User: The target is a bacterial thioesterase: MEQYARYQPPIRFVEKVIESQELEARTVVHFPYSPTLSMLAEAGAQTSIFAKLTEQKLSAGIPIDAAGMLLSIKATWHQKTDRETFEVECRYVSNLENFFVMAFSVYDADVLIADGQFSAILEKEGEPF

The starting minibinder is: SLSAGEVAELTVTVEPLSRDPDRRRLRATVELRGRVDGEPRVEREVLDVTEPASLPSSAVLLYVNARLMKSPEERAEFLRAFFGQ

Structure prediction before any mutation:
């Protein structure tokens, strides 16, 4: 995905894209050390780049490669871990025009490590932040 | 203060402060919740952050990560990598 190509080490956490669907995405993420809850939330946001959201973007006048601005996050840590590699799932929850809510979950195999939601505003055509 | 291993919940809300096209200024309210020796602890912080337009993720999450690092050397290296310092 071209939007993700601008991520570089050390902030490039997505190692592999497992699924890239219209309303959800799944990735393998890797951290150079055991992550903080903040790094897990960031991996959720990076994974959301691979959810296509084609109909939602088209109907709201949002270009495919639109930049986003984070407005809120709530994240919860469910299970402590010393691992550095995880699977992350991100899915669409809702939008009102260019205001989007996405949910993410972080797994070590089948164990839920952390999850949360975030909201963001995406740039509309011709309306930069 | 809460360390990375003691944080169970993170809440962030962001308010734009300026519309400078080259440098976006943001105010973030960060709330960390966890336990220290079994006792509930809540830490709140208000941050003013300048976010370069080229940064694809929120600088707020990266700053919160640096705050949770215990090693001053790791923290400094992390901040240099993301913010050029």
């Amino acid at each position: 995905m071209e939007q993700y190509a601008r991520y570089q080490p050390p902030i490039r956490f997505v190692e592999k894209v497992i699924e890239s669907q219209e309303l959800e995405a799944r990735t393998v993420v890797h951290f150079p050390y055991s992550p903080t809850l903040s790094m897990l939330a960031e991996a959720g946001a990076q994974t959301s780049i691979f959810a296509k959201l084609t109909e939602q973007k088209l109907s709201a006048g949002i270009p495919i490669d639109a930049a986003g601005m984070l407005l809120s996050i709530k994240a919860t840590w469910h299970q402590k871990t010393d691992r550095e590699t995880f699977e992350v799932e991100c899915r669409y929850v809702s939008n009102l025009e260019n205001f989007f809510v996405m949910a993410f979950s972080v797994y070590d195999a089948d164990v839920l490590i952390a999850d949360g939601q975030f909201s963001a505003i995406l740039e509309k055509e011709g309306e930069p932040f | 203060s809460l360390s990375a291993g003691e944080v169970a919940e993170l809440t962030v809300t962001v308010e734009p402060l300026s519309r400078d096209p080259d440098r976006r200024r943001l105010r973030a309210t960060v709330e960390l919740r966890g336990r220290v020796d079994g006792e509930p602890r809540v830490e709140r912080e208000v941050l003013d952050v300048t976010e370069p337009a080229s940064l694809p993720s929120s600088a707020v999450l990266l700053y919160v990560n640096a705050r949770l690092m215990k090693s001053p050397e790791e923290r400094a290296e992390f901040l240099r990598a993301f913010f050029g310092q």

Expert: All structures and outcomes here are computed predictions of the binding interface, not measurements.

User: The first step is P16→Q, in the binder's first strand, where proline rests against target M69. What happens?

Expert: The design is predicted to bind better and becomes the template. Q16 still meets target M69, now joined by binder V14. Glutamine may suit a strand better than proline, which restricts the backbone.

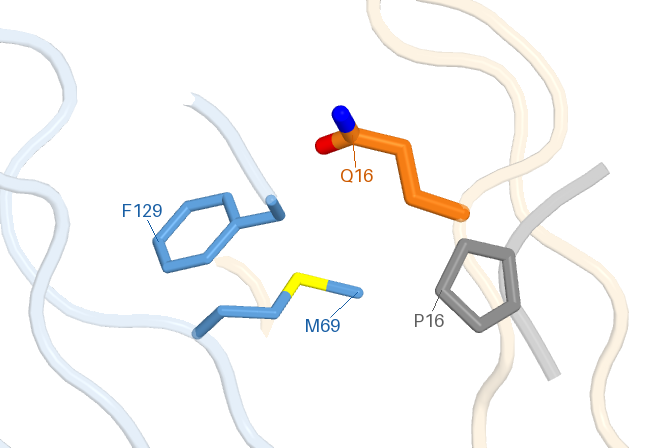
P16→Q near target M69 and F129, with the old side chain gray, the new one orange and target residues blue. The close-ups each come from a single predicted structure, whose polar contacts are dashed; some don't hold up in repeat predictions, and the text doesn't count them.

User: What about A8→L/L61→G/N65→Q/F83→I? A8 pairs with target W77's backbone. Helical L61 touches target A41, E42 and I73, N65 hydrogen-bonds to target T36, and F83 meets target I11.

Expert: Predicted binding is greatly reduced. The backbone pairing survives, but G61 and I83 lose contact and Q65 lacks the hydrogen bond. Glycine probably leaves a gap, though the replacements' effects cannot be separated.

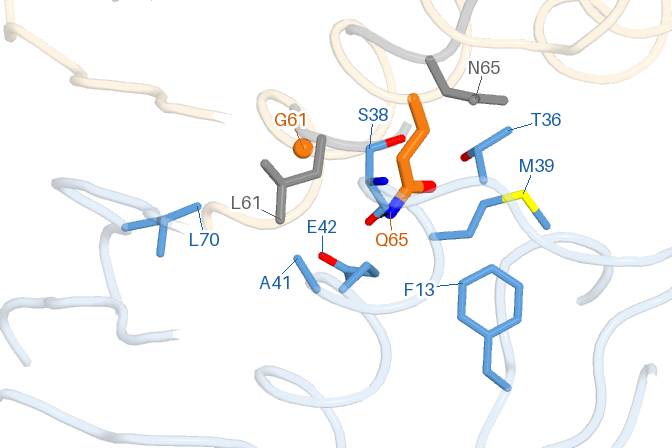
N65→Q and L61→G near target T36, S38, A41 and E42.

User: And R24→Q? This second-strand arginine lies near target R6, also positive.

Expert: Predicted binding is essentially unchanged, so the template stays. Q24 makes no lasting contact, and the like-charge pairing apparently costs little.

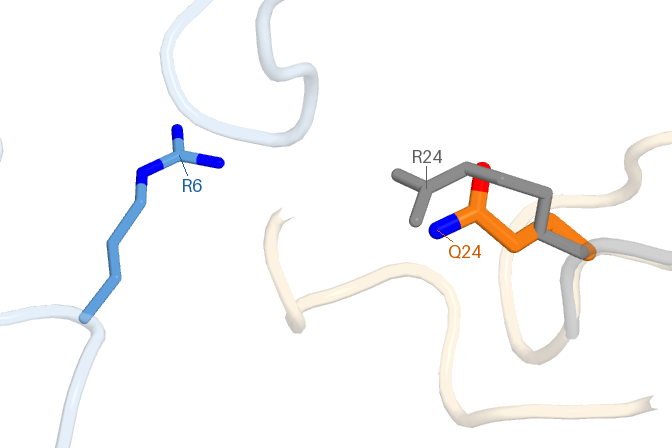
R24→Q near target R6.

User: How about G5→E/T11→V/A81→R? Loop residue G5 is out of contact, T11 brushes target I73 and K74, and A81, in the second helix, grazes target P10.

Expert: These are expected to help, and they enter the template. E5 forms a backbone hydrogen bond with target K80, V11 lies against target K74, and R81 reaches target P32. Valine's strand preference and arginine's reach could both contribute.

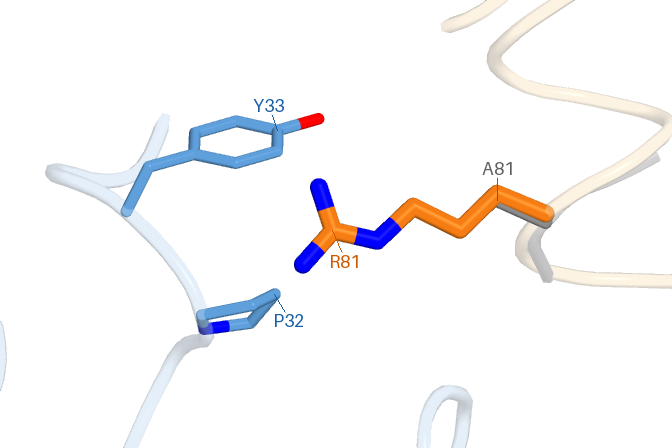
A81→R near target P32 and Y33.

User: Next is E5→K/S54→G/L61→I/F83→L. E5 bonds to target K80, S54 and F83 skim target R6 and I11 respectively, and L61 sits against target A41, E42 and I73.

Expert: This version is predicted to bind worse. G54 gains a backbone bond to target R6, but K5 loses its bond, L83 loses contact, and I61 trades target A41 for L70. Isoleucine's branching may fit this helix position less well.

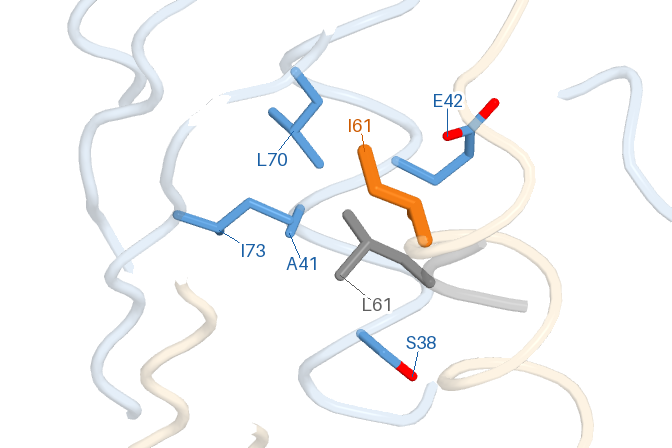
L61→I near target A41, E42, L70 and I73.

User: What does L61→A/L68→V/F82→V do? L61 has those same contacts, L68 grazes target S38, and F82 covers target P10, I11, F13, P32 and Y33.

Expert: It is predicted to be very damaging. V68 changes little, but A61 hardly reaches the target and V82 keeps only target P10 and I11. Less nonpolar surface is probably buried.

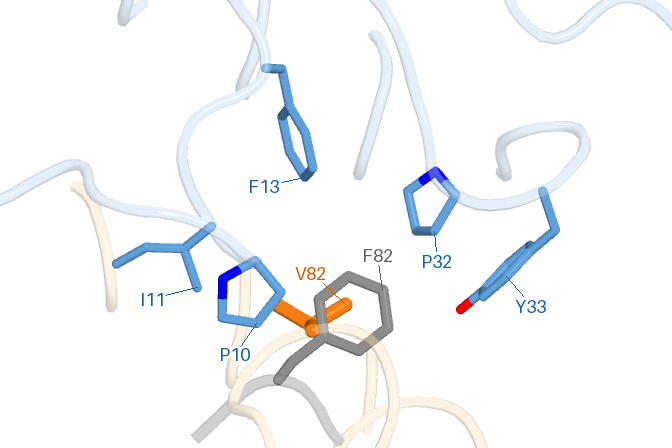
F82→V near target P10, I11, F13, P32 and Y33.

User: And V11→E/Q16→V/F83→W? V11 touches target K74, Q16 meets target M69, and F83 brushes target I11.

Expert: Predicted binding is much reduced. E11 and V16 keep their partners, W83 has none, and binder E9 loses its salt bridge to target K74. These modest changes do not readily explain so large a drop.

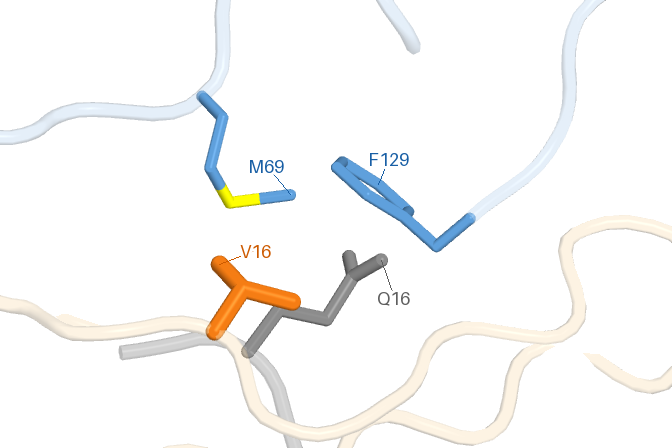
Q16→V near target M69 and F129.

User: Consider A8→R/E15→I/L61→M/F78→L. A8 pairs with target W77, E15 is out of contact, L61 meets target A41, E42 and I73, and F78 skims target Y33.

Expert: The set is expected to hurt badly. M61 additionally reaches target A45 and L70, and L78 meets target I11, but the binder shifts and its E5 and E9 lose their polar links. The added bulk may be hard to accommodate.

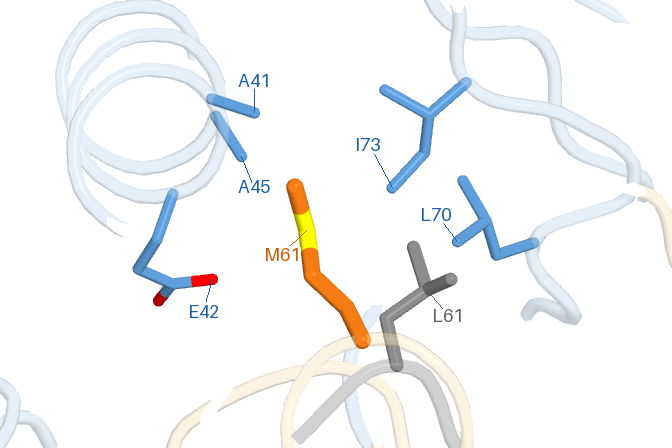
L61→M near target A41, E42, A45, L70 and I73, with the old binder laid onto the new pose.

User: What about E5→L/E9→L/L55→A? E5 bonds to target K80, E9 forms a salt bridge with target K74, and loop residue L55 touches target I11.

Expert: Binding is predicted to suffer. L5 loses contact, L9 meets target K74 without a complementary charge, and A55 only grazes target R6. Lost polar bonds and lost packing could both matter.

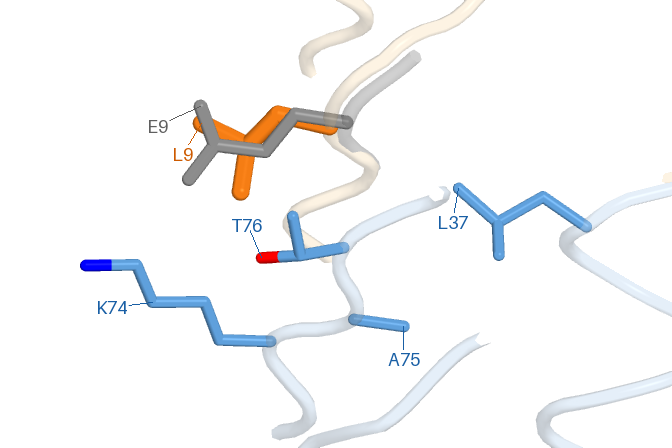
E9→L near target K74, A75 and T76.

User: And S1→G/V11→T/D22→E/L55→F? S1 and D22 have no steady partners, while V11 meets target K74 and L55 target I11.

Expert: The design is predicted to bind worse. G1 and E22 remain out of contact, T11 only brushes the target strand, and F55 leaves target I11. That loop position may need leucine's shape rather than simple bulk.

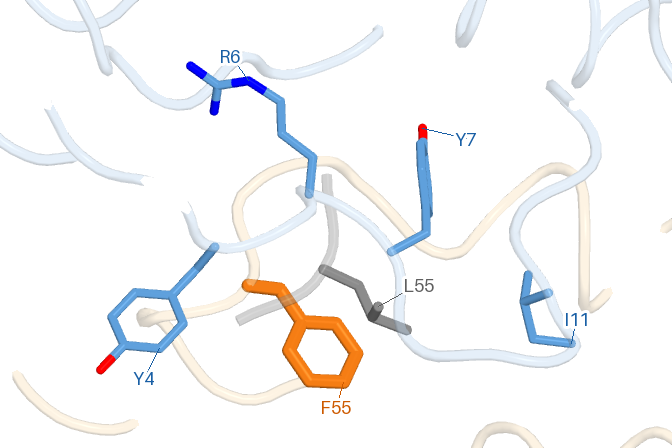
L55→F near target R6, Y7 and I11.

User: How does R19→S/R35→P/E45→L/F82→Y fare? R19 forms a salt bridge with target E123, R35 and E45 are out of contact, and F82 covers the target's P10 and Y33 loops.

Expert: Predicted binding is improved, making this the template. Y82 retains target P10, I11 and F13, while S19, P35 and L45 have no steady partners. Binder D37 gains a salt bridge to target K80 as E9 loses its own to target K74. The contacts offer no clear explanation for the gain.

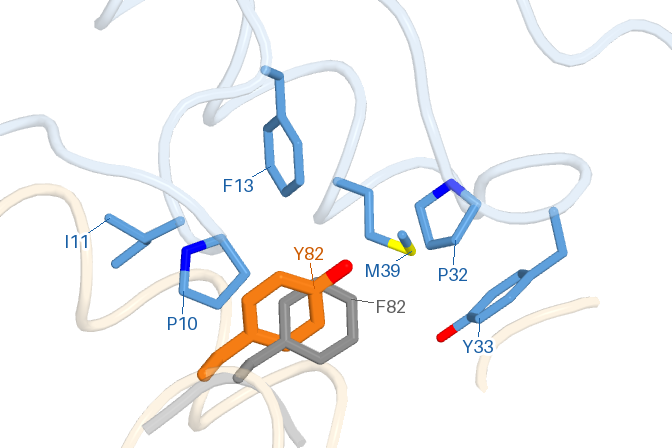
F82→Y near target P10, I11, F13 and Y33.

User: Next is A4→L/V11→S/S57→P/N65→D. A4 touches target T36, V11 skims the target strand, S57 hydrogen-bonds to target L70's backbone, and N65 bonds to target T36 while touching S38 and M39.

Expert: These are expected to hurt. L4 and S11 keep similar contacts, but P57 cannot donate serine's hydrogen bond. D65 bonds to target T36 and S38 yet leaves M39, and its charge may be unwelcome near target E42.

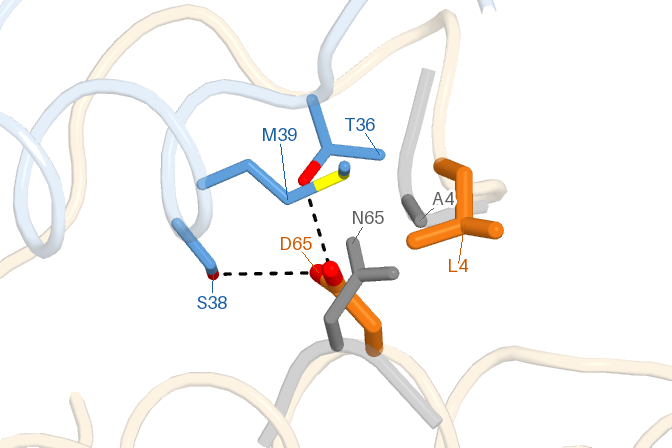
N65→D and A4→L near target T36, S38 and M39.

User: What about V11→A/L62→Q/V64→A? V11 grazes the target strand and V64 target S38, while helical L62 nestles against target I11, F13, M39 and E42.

Expert: Predicted binding falls sharply. A64 loses contact, and Q62 gives up target I11 and F13 while hydrogen-bonding to target S38 and E42. Polar bonds seem a poor substitute for packing here, though the alanines may share responsibility.

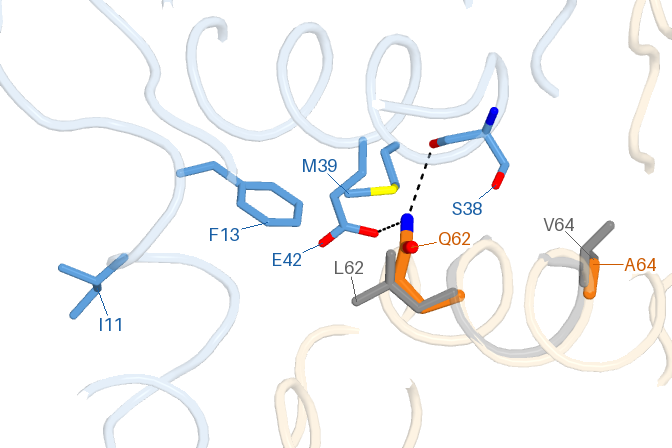
L62→Q and V64→A near target I11, F13, S38, M39 and E42.

User: And V12→A alone? V12 meets target I73 through both backbone and side chain.

Expert: It is predicted to bind far worse. A12 keeps the backbone bond but loses the side-chain contact, and binder L10 no longer packs against target A75. Strand pairing here appears to need hydrophobic support.

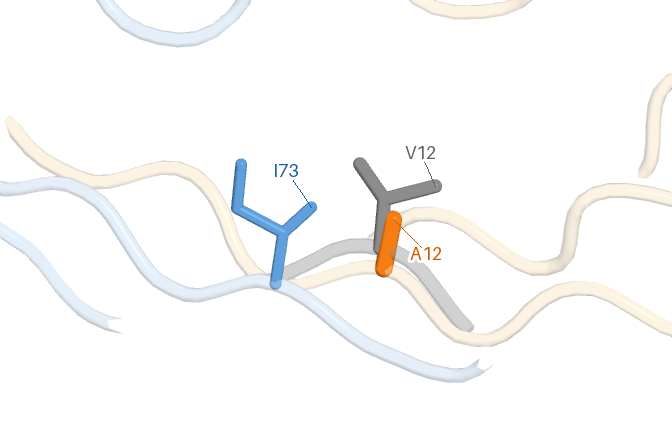
V12→A near target I73.

User: How about A8→K/A53→R/L62→I/N65→R? A8 pairs with target W77, A53 has a backbone bond to target R6, L62 covers target I11, F13, M39 and E42, and N65 bonds to target T36.

Expert: The combination is predicted to be damaging. The binder shifts, with R53 and R65 forming salt bridges to target E123 and E42 respectively, and K8 resting on target W77. These apparently cannot offset I62's lost packing and the missing bond to target T36.

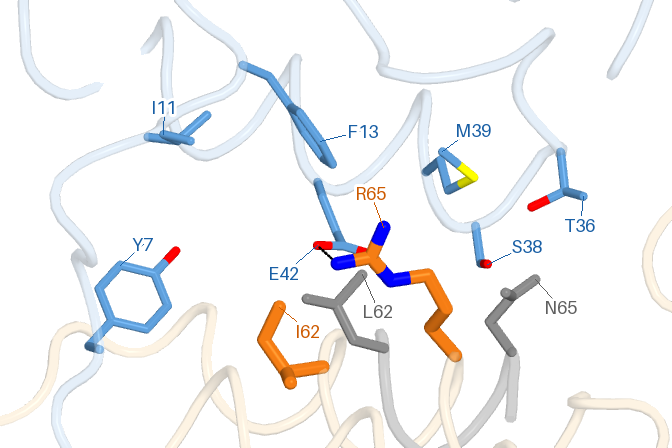
N65→R and L62→I near target I11, F13, T36, M39 and E42.

User: What follows from L55→V/P56→S/R81→F? L55 and P56 lie along target R6, Y7 and I11, and R81 touches target P10 and P32.

Expert: Predicted binding is reduced. F81 keeps arginine's partners, but V55 and S56 only skim the target, and backbone bonds to target R6 disappear. Proline may help hold this binder loop in shape.

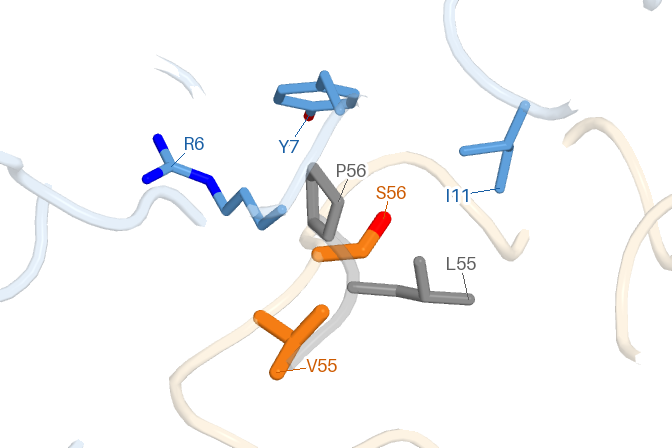
P56→S and L55→V near target R6, Y7 and I11.

User: And A8→E/P56→I/V64→T? A8 pairs with target W77, P56 rests on target R6 and Y7, and V64 brushes target S38.

Expert: This is expected to hurt. E8 keeps the pairing and T64 packs against target S38, but the binder shifts and I56 moves to target L70. Losing proline may again unsettle the loop.

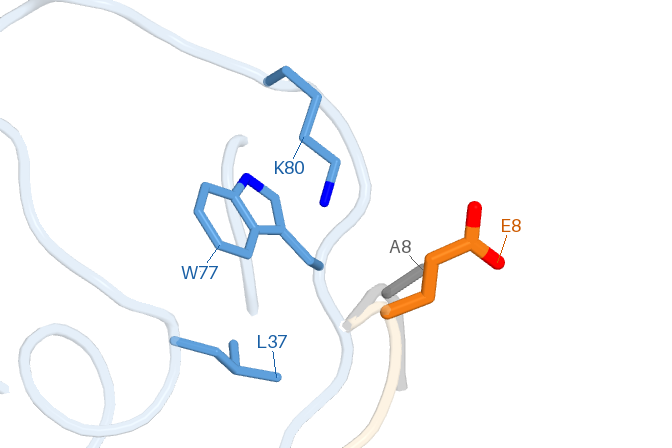
A8→E near target L37, W77 and K80.

User: What about P56→I/L61→A/R81→F? P56 touches target R6 and Y7, L61 target A41, E42 and I73, and R81 target P10 and P32.

Expert: The design is predicted to bind much worse. The binder shifts, I56 moves to target M69, A61 retains only target E42, and F81 merely grazes target P10. Several weakened contacts probably add up.

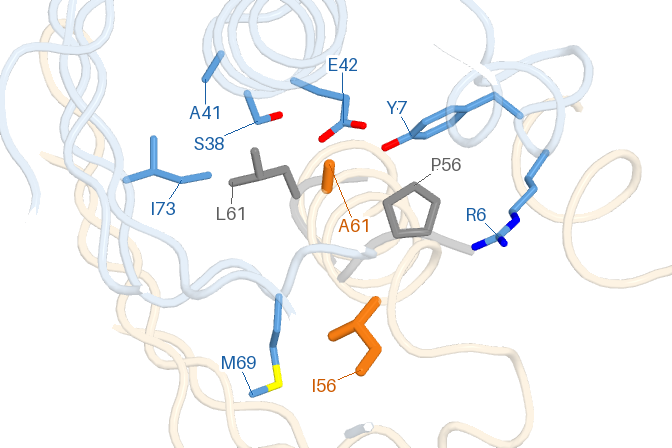
L61→A and P56→I near target R6, Y7, A41, E42 and I73.

User: Which design is best overall, and what does this target want?

Expert: The best carries G5→E/T11→V/P16→Q/R19→S/R35→P/E45→L/A81→R/F82→Y and is predicted to bind far better than the start, with a confidently modelled interface.

Its sequence is: SLSAEEVAELVVTVEQLSSDPDRRRLRATVELRGPVDGEPRVERLVLDVTEPASLPSSAVLLYVNARLMKSPEERAEFLRRYFGQ

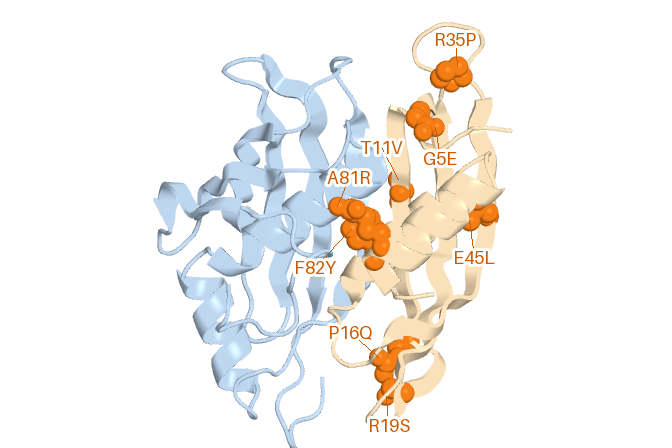
The whole final complex, with the target pale blue, the binder pale orange and side chains that differ from the start as orange spheres.

The predictions favor a binder strand whose positions 8, 10, 12 and 14 pair with target W77, A75, I73 and L71, with hydrophobic support from binder L10, V12 and V14. The only replacements with isolated effects favor valine over alanine at binder position 12 and glutamine over proline at 16.

Combined replacements give less certain lessons. They favor binder leucines at 61 and 62 against the target helix around E42, neutral N65 bonding to target T36, and an aromatic at 82 over target P10, I11 and F13. Binder L55 and P56 appear to suit the target loop around R6 and Y7.

The predictions argue against shrinking these hydrophobic side chains, swapping the leucines even for similar residues, or trading close packing for extra hydrogen bonds and salt bridges.